# A helical minibinder against ApaG, one variant at a time

The starting design is a 73-residue minibinder that lays its third helix across a β-sheet of ApaG, a protein from Gammaproteobacteria. Its first helix meets a neighbouring target loop.

Target sequence: MNQVNKVDITVETQYLKNQIPGKDKYAFAYKISIHNNGQQSVQLLNRYWLITDGNGEKTEVQGAGVIGEQPHIQIGDSFQYTSGAVLDTPVGTMQGYYEMQREDGERFQAEINVFSLAVPNAVN

Starting binder: NLISEEEFLDRLEKLIDATKKAAKNGDPEKMRRIIKRARELLEEVKKTGDIELILLAIVYIAWMLDALEAAER

This is the structural model for those sequences.
Amino acid sequence: MNQVNKVDITVETQYLKNQIPGKDKYAFAYKISIHNNGQQSVQLLNRYWLITDGNGEKTEVQGAGVIGEQPHIQIGDSFQYTSGAVLDTPVGTMQGYYEMQREDGERFQAEINVFSLAVPNAVN
Amino acid sequence: NLISEEEFLDRLEKLIDATKKAAKNGDPEKMRRIIKRARELLEEVKKTGDIELILLAIVYIAWMLDALEAAER
């Protein structure tokens, strides 16, 4: 069950105020930590993101790996990476999952709980 | 020696525009070359120690990689 495939995911976000000139775009960095509390080493194979902007428009992102890598994460170890998203609105959300493969070959989805992307003080 | 914020933003904008054009033209090999140039720009801006500019490059490289993956699908 989920205890055998326990993967803990945390996310930290940061709005980037440096703007490409003449653009109404909002760039956000996110740093993700993926910790393997399971019973086997795992490999991150694929990612899926559902991105919802402040207008309610949804974008799906999916592909192999993260930042061009498909890391192997040993029992008790963590993998951390920084990536980001560019939104048309000053607020939005992201959620999704990583598709993981255990050393025994079985695949499972490590869920990424919804998190917010927001320009500071934009939600007044 | 060190890239200015103005020069960095100008070069990044040009790479973003080139990515959009290459994606519309269905040219993933050109998109890969643009990503390589973006990674070189990232290495240049890292030398400045300006964390926000460094992160901005990282975010747009991720955007370029997503665009490449969409074009290859």
């Amino acid at each position: 069950m989920n205890q055998v495939n326990k993967v803990d995911i945390t996310v930290e976000t940061q709005y980037l105020k440096n703007q490409i000139p003449g653009k109404d775009k909002y760039a956000f960095a996110y740093k993700i930590s993926i910790h393997n509390n399971g019973q086997q080493s795992v490999q991150l194979l694929n990612r899926y993101w559902l991105i919802t902007d402040g207008n309610g428009e949804k974008t799906e992102v999916q592909g192999a790996g993260v930042i061009g890598e498909q890391p192997h994460i040993q029992i008790g170890d963590s993998f951390q990476y920084t990536s980001g998203a560019v939104l048309d609105t000053p607020v939005g959300t992201m959620q999704g999952y990583y598709e993981m493969q255990r050393e025994d070959g079985e695949r499972f989805q490590a869920e990424i709980n919804v998190f917010s992307l927001a320009v500071p003080n934009a939600v007044n | 020696n060190l890239i200015s914020e103005e020069e960095f933003l100008d070069r990044l904008e040009k790479l973003i525009d080139a990515t959009k054009k290459a994606a519309k033209n269905g040219d993933p090999e050109k998109m890969r070359r643009i990503i390589k140039r973006a990674r070189e720009l990232l290495e240049e801006v890292k030398k400045t120690g300006d964390i926000e500019l460094i992160l901005l490059a990282i975010v747009y490289i991720a955007w370029m990689l997503d665009a490449l993956e969409a074009a290859e699908r």

On helix 3, binder Leu55, Val59 and Tyr60 cover a largely nonpolar patch that includes target Leu16, Ala29 and Val86. Further along, binder Asp66 and Glu69 pair with target Arg47. Helix 1 touches the target loop at Asn18, Ile20 and Lys23.

All structures here are computed, and each change in binding is a prediction rather than a measurement. Every variant makes substitutions in the best design so far and is compared with it.

## 1. Glu13→Gln + Ala62→Leu

Binder Glu13 touches target Ile20 and forms a salt bridge with target Lys23, while binder Ala62 grazes target Ser83 and Gly84. The result is a large predicted loss.

Gln13 trades the salt bridge for a backbone hydrogen bond to target Pro21, and Leu62 meets target Ser83. Binder Leu55 and Val59 both lose target Ala29, suggesting that helix 3 shifts, though either substitution could be responsible.

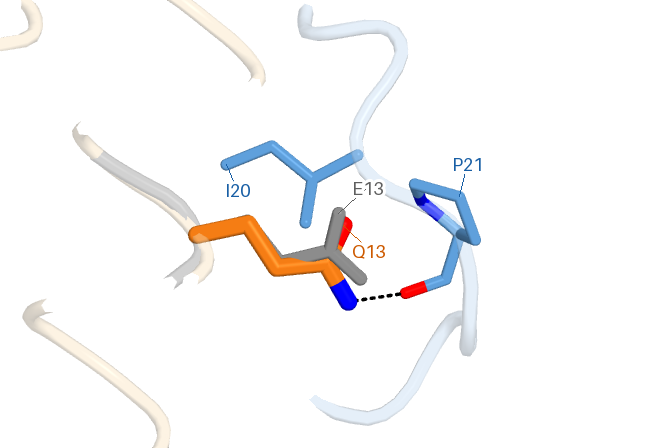
Glu13→Gln, with the old binder overlaid on the new pose: old side chain gray, new orange, and target Ile20 and Pro21 blue. Dashes in these pictures mark polar contacts in a single prediction; the text counts only contacts that most of the models share.

## 2. Val59→His

Binder Val59 nestles among target Leu16, Ala29, Gly84 and Ala85. Histidine brings a large predicted loss, and the binder cannot be placed with confidence. A larger, polar ring probably fits poorly in this tight, nonpolar site.

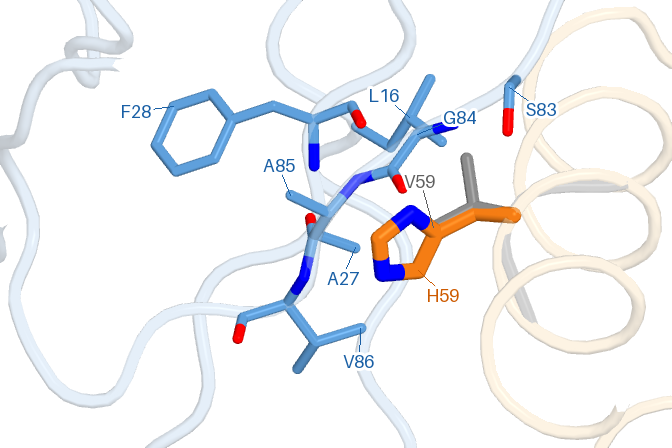
Val59→His overlaid on the earlier pose, near target Leu16, Gly84 and Ala85.

## 3. Asp66→Trp

Binder Asp66 pairs with target Arg47 and rests against target Val61. The predicted loss is large. No reliable binding arrangement emerges, but tryptophan plausibly crowds the site while depriving the arginine of a polar partner.

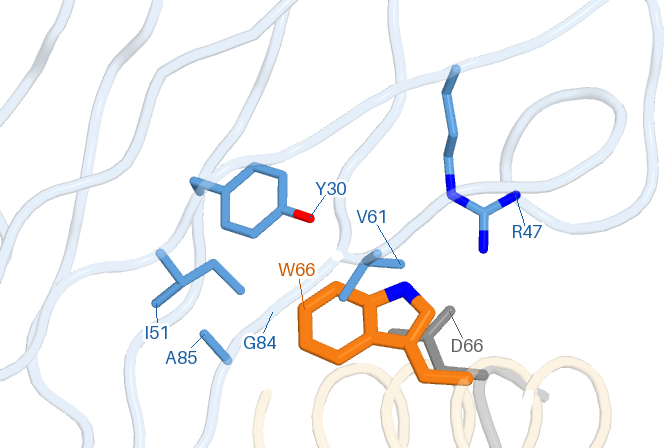
Asp66→Trp with target Tyr30, Arg47, Ile51 and Val61.

## 4. Tyr60→Trp

Binder Tyr60 lies against target Ile20 and Val86. This variant gives a predicted gain and becomes the best design so far.

Trp60 keeps both contacts and reaches target Lys25. Binder Val59 adds target Ala27 and Phe28, although binder Leu53 leaves target Asn18. The broader ring seems to fill the space between sheet and loop more fully.

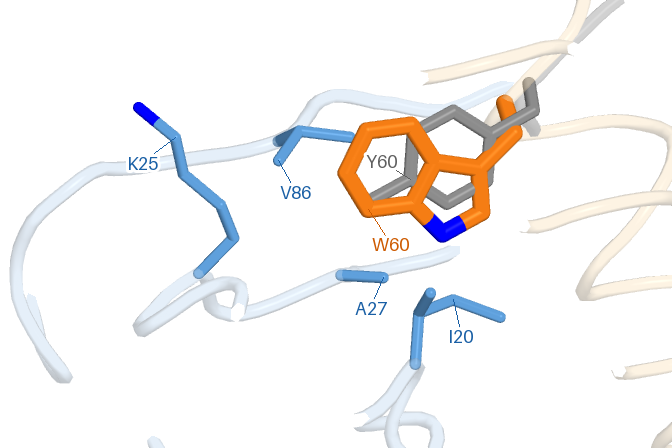
Tyr60→Trp among target Ile20, Lys25, Ala27 and Val86.

## 5. Glu13→Ser + Ala62→Gln

Binder Glu13 now touches only target Ile20, and binder Ala62 still skims target Ser83 and Gly84. Together the substitutions yield a predicted gain, and both are carried forward.

Ser13 hydrogen-bonds to target Lys23, and Gln62 to target Ser83. A close approach of like charges, binder Lys20 and target Lys23, also disappears. Any of these changes might contribute.

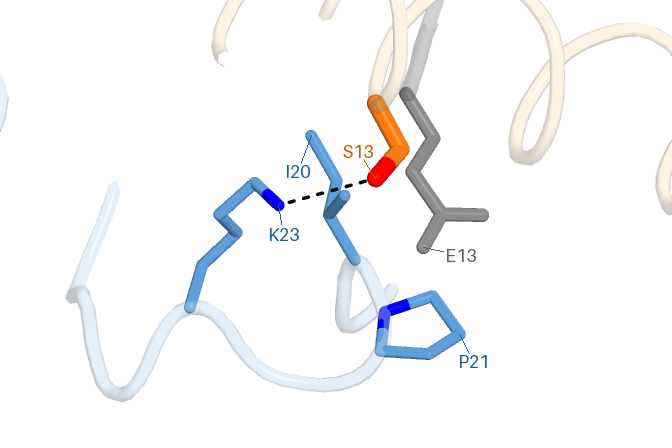
Glu13→Ser beside target Ile20, Pro21 and Lys23.

## 6. Glu52→Asp + Asp66→Pro

Binder Glu52 brushes target Leu16, Lys17 and Asn18, while binder Asp66 engages target Arg47 and Val61. A large predicted loss follows.

Asp52 hydrogen-bonds to target Gln14, but Pro66 makes no lasting contact, and binder Glu69 also loses target Arg47. Proline lacks the backbone NH that a helix relies on, making it the likelier culprit, though it is not tested alone.

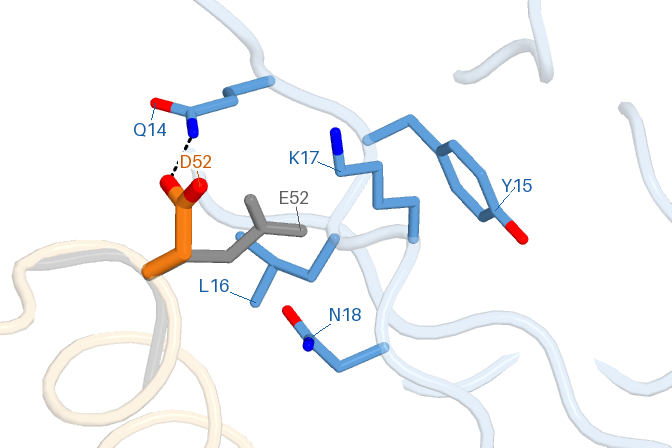
Glu52→Asp alongside target residues Gln14 through Asn18.

## 7. Glu5→Asp + Ile58→Tyr

Binder Glu5 hydrogen-bonds to target Asn18, and binder Ile58 lightly touches target Thr82 and Ser83. The pair produces a large predicted loss.

Neither replacement holds a target contact, and binder Val59 loses target Phe28. Aspartate may be too short for the hydrogen bond, or tyrosine too bulky to settle against the sheet.

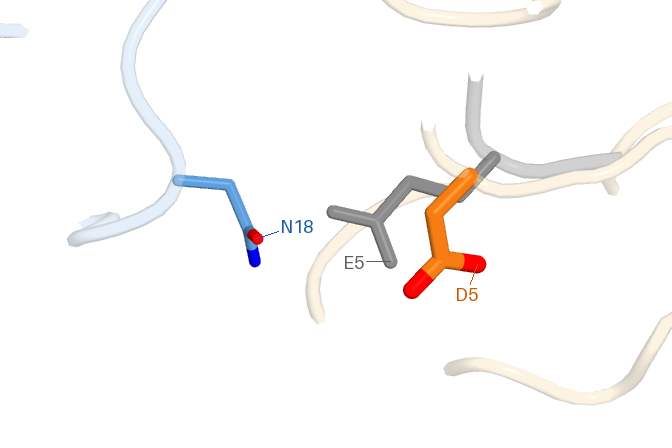
Glu5→Asp near target Asn18.

## 8. Asp66→Asn

Binder Asp66 has its salt bridge to target Arg47 and its contact with target Val61. Predicted binding is essentially unchanged, so the best design so far stands.

Asn66 hydrogen-bonds to that arginine and keeps the valine contact. A compact polar group appears sufficient here, even without a charge.

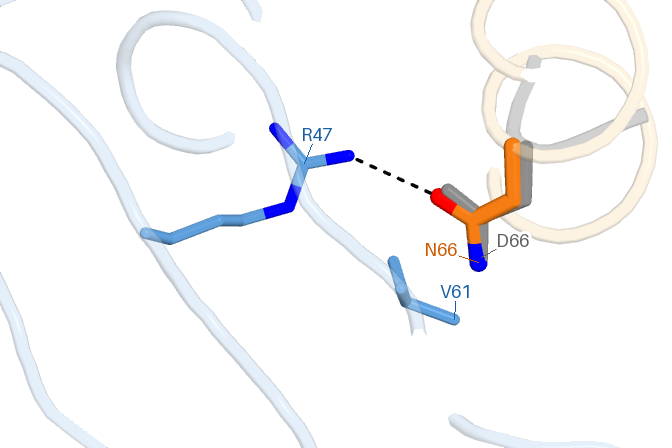
Asp66→Asn with target Arg47 and Val61.

## 9. Gln62→Ala

Binder Gln62 hydrogen-bonds to target Ser83. Restoring alanine leaves predicted binding about level, and glutamine stays.

Ala62 hardly reaches the target, while binder Ile58 picks up target Thr82. The hydrogen bond looks dispensable, which points to Ser13 as the likelier source of the predicted gain in variant 5.

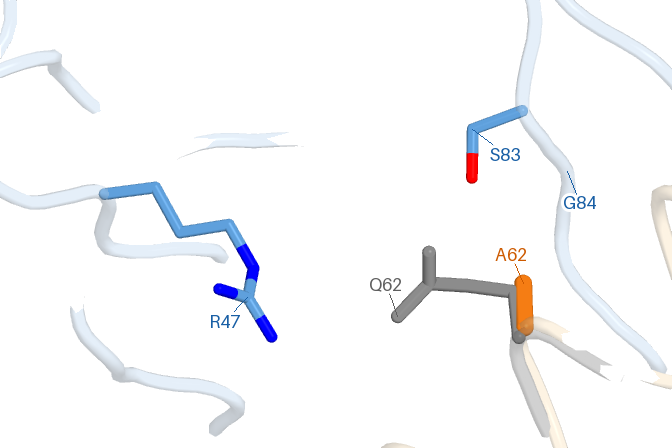
Gln62→Ala near target Arg47, Ser83 and Gly84.

## 10. Lys21→Glu + Gln62→Ala + Leu65→Val + Asp66→Asn

Binder Lys21 and Leu65 have no persistent target contacts. Binder Gln62 bonds to target Ser83, and binder Asp66 meets target Arg47 and Val61. The combination brings a predicted gain, and all four substitutions are kept.

Asn66 retains both partners, Ala62 and Val65 only graze the target, and Glu21 makes no steady contact. Binder Ile58 gains target Ser83, and binder Val59 regains target Ala27. The substitutions at 62 and 66 are neutral alone, so the benefit may come from the other two or from the combination subtly reseating helix 3.

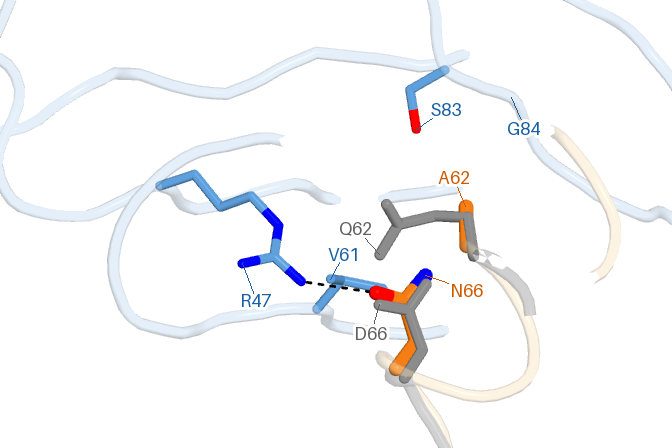
Asp66→Asn and Gln62→Ala with target Arg47, Val61, Ser83 and Gly84.

## 11. Ala57→Gly

Binder Ala57 sits in helix 3 without engaging the target. There is no appreciable predicted change, and alanine is retained. Gly57 also stays out of contact, and its tendency to loosen helices seems tolerated here.

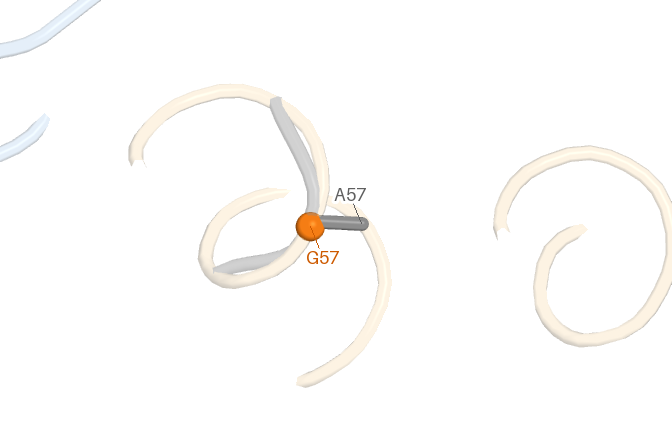
Ala57→Gly, with no target residue close enough to draw.

## 12. Leu12→Met + Asp17→Tyr + Leu55→Lys + Trp60→Val

In helix 1, Leu12 touches target Ile20 and Asp17 pairs with target Lys23. In helix 3, Leu55 covers target Leu16 and Ala29, while Trp60 spans target Ile20, Lys25 and Val86. This variant shows a predicted loss.

Tyr17 hydrogen-bonds to target Asp24, and Lys55 to target Gln14. However, the salt bridge disappears, Met12 disengages, and Val60 scarcely reaches target Val86. The new contacts apparently cannot repay what is given up.

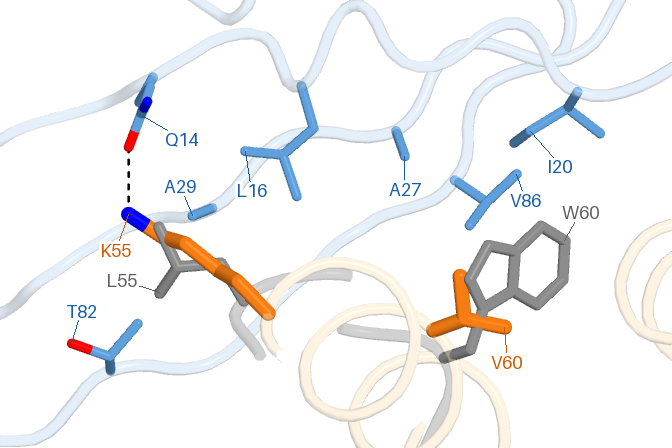
Leu55→Lys and Trp60→Val with target Gln14, Leu16, Ile20, Ala29 and Val86.

## 13. Leu12→Trp + Ile16→Val + Leu56→Tyr + Val59→Phe

Binder Leu12 touches target Ile20, binder Ile16 touches target Lys23, and binder Leu56 lies on target Leu16 and Ile20. Binder Val59 fits closely against the sheet. The outcome is a large predicted loss, with no dependable model of the complex.

Three side chains grow at once, so crowding is plausible. Phe59 is a suspect, given the histidine result, but its effect is not isolated.

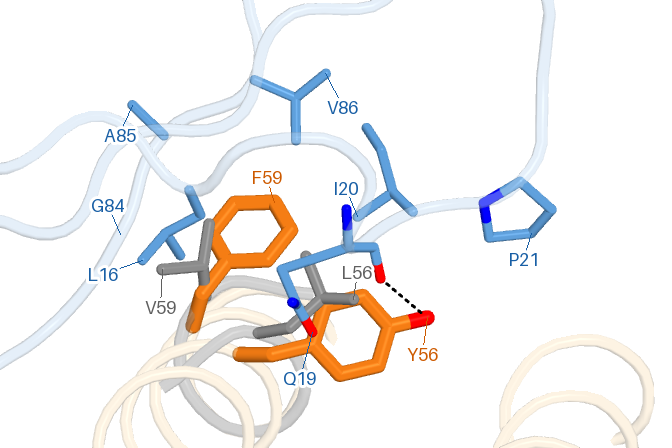
Val59→Phe and Leu56→Tyr near target Leu16, Ile20, Gly84 and Ala85.

## 14. Ser13→His + Glu52→Tyr + Trp60→Tyr + Ala70→Lys

Binder Ser13 bonds to target Lys23, and binder Glu52 skims target Lys17 and Asn18. Binder Trp60 bridges sheet and loop, while binder Ala70 has no regular partner. The four give a large predicted loss.

Tyr52 hydrogen-bonds to the target backbone from Leu16 to Asn18, His13 meets target Ile20 and Pro21, and Lys70 stays free. Yet Tyr60 misses target Lys25, and binder positions 13, 16 and 17 all lose target Lys23. Those losses probably outweigh the added bonds.

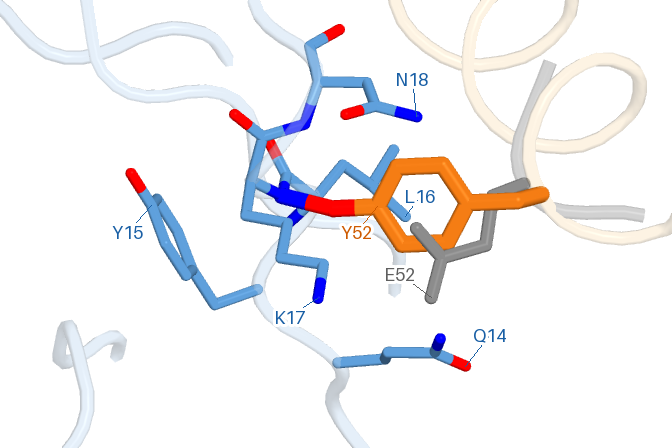
Glu52→Tyr alongside target residues Gln14 through Asn18.

## 15. Leu9→Tyr + Ile16→Asn + Glu52→Arg + Glu69→Ala

Binder Leu9 and Glu52 brush the target loop, binder Ile16 leans on target Lys23, and binder Glu69 pairs with target Arg47. Here the predicted loss is large.

Tyr9 rests on target Gln19, which Arg52 only grazes, while Asn16 and Ala69 lose their positions' contacts. Binder Glu5 and Ser13 lose their hydrogen bonds too. Weakening both the loop grip and the arginine site likely explains the result.

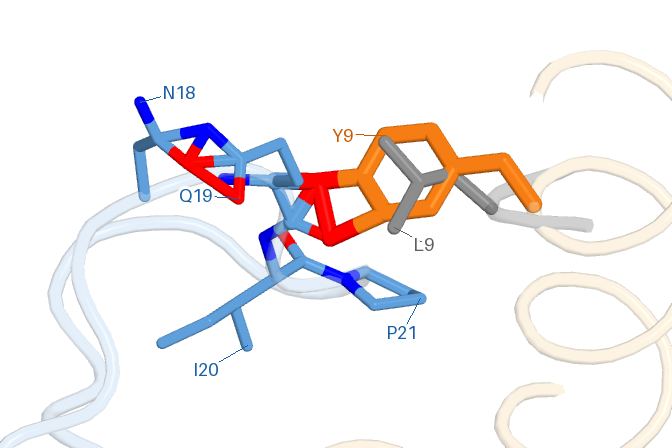
Leu9→Tyr beside target Asn18, Gln19, Ile20 and Pro21.

## 16. Glu69→Phe

Binder Glu69 forms a salt bridge with target Arg47. Phenylalanine leads to a predicted loss. The ring makes only glancing contact with target Arg47, Gln62 and Gly63, and although binder Ile16 gains target Ile20, the charge pair appears to be worth more.

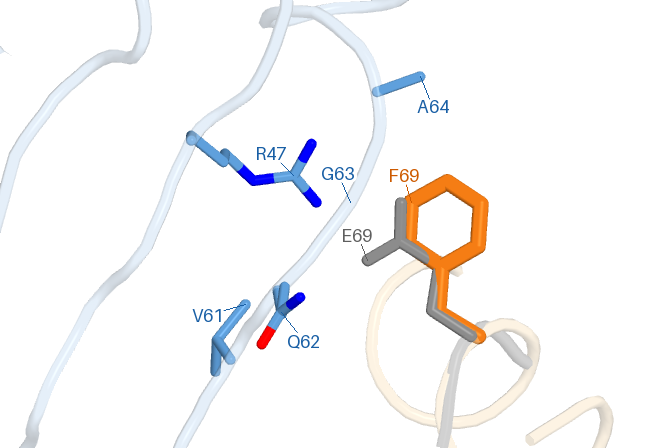
Glu69→Phe near target Arg47, Gln62 and Gly63.

## The best design and what ApaG wants

Variant 10 is the best overall, with a large predicted gain over the start. It carries Glu13→Ser + Lys21→Glu + Tyr60→Trp + Leu65→Val + Asp66→Asn.

Final binder: NLISEEEFLDRLSKLIDATKEAAKNGDPEKMRRIIKRARELLEEVKKTGDIELILLAIVWIAWMVNALEAAER

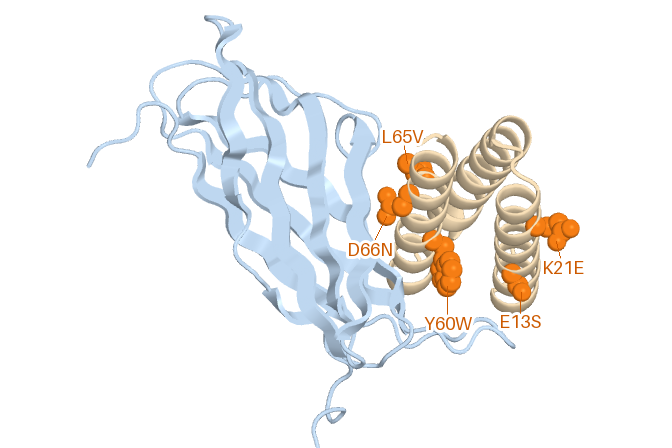
The final complex, with the target pale blue, the binder pale orange, and side chains that differ from the start as orange spheres.

The predictions favor a closely fitted nonpolar face on helix 3. A small valine at binder position 59 sits against the sheet, leucines at 55 and 56 cover target Leu16, and a broad tryptophan at 60 links target Val86 to the loop.

Around this centre, they favor polar partners for particular target residues. Target Arg47 suits a compact Asp or Asn at binder position 66 and a glutamate at 69. Binder Ser13, Ile16 and Asp17 surround target Lys23, and binder Glu5 reaches target Asn18, though the evidence for these loop contacts comes from combined substitutions.

The predictions argue against histidine at binder position 59 and large aromatics at 66 or 69, and less directly against other bulky residues at 59 or proline within helix 3. They give little reward for new hydrogen bonds made at the expense of existing packing and charge pairs.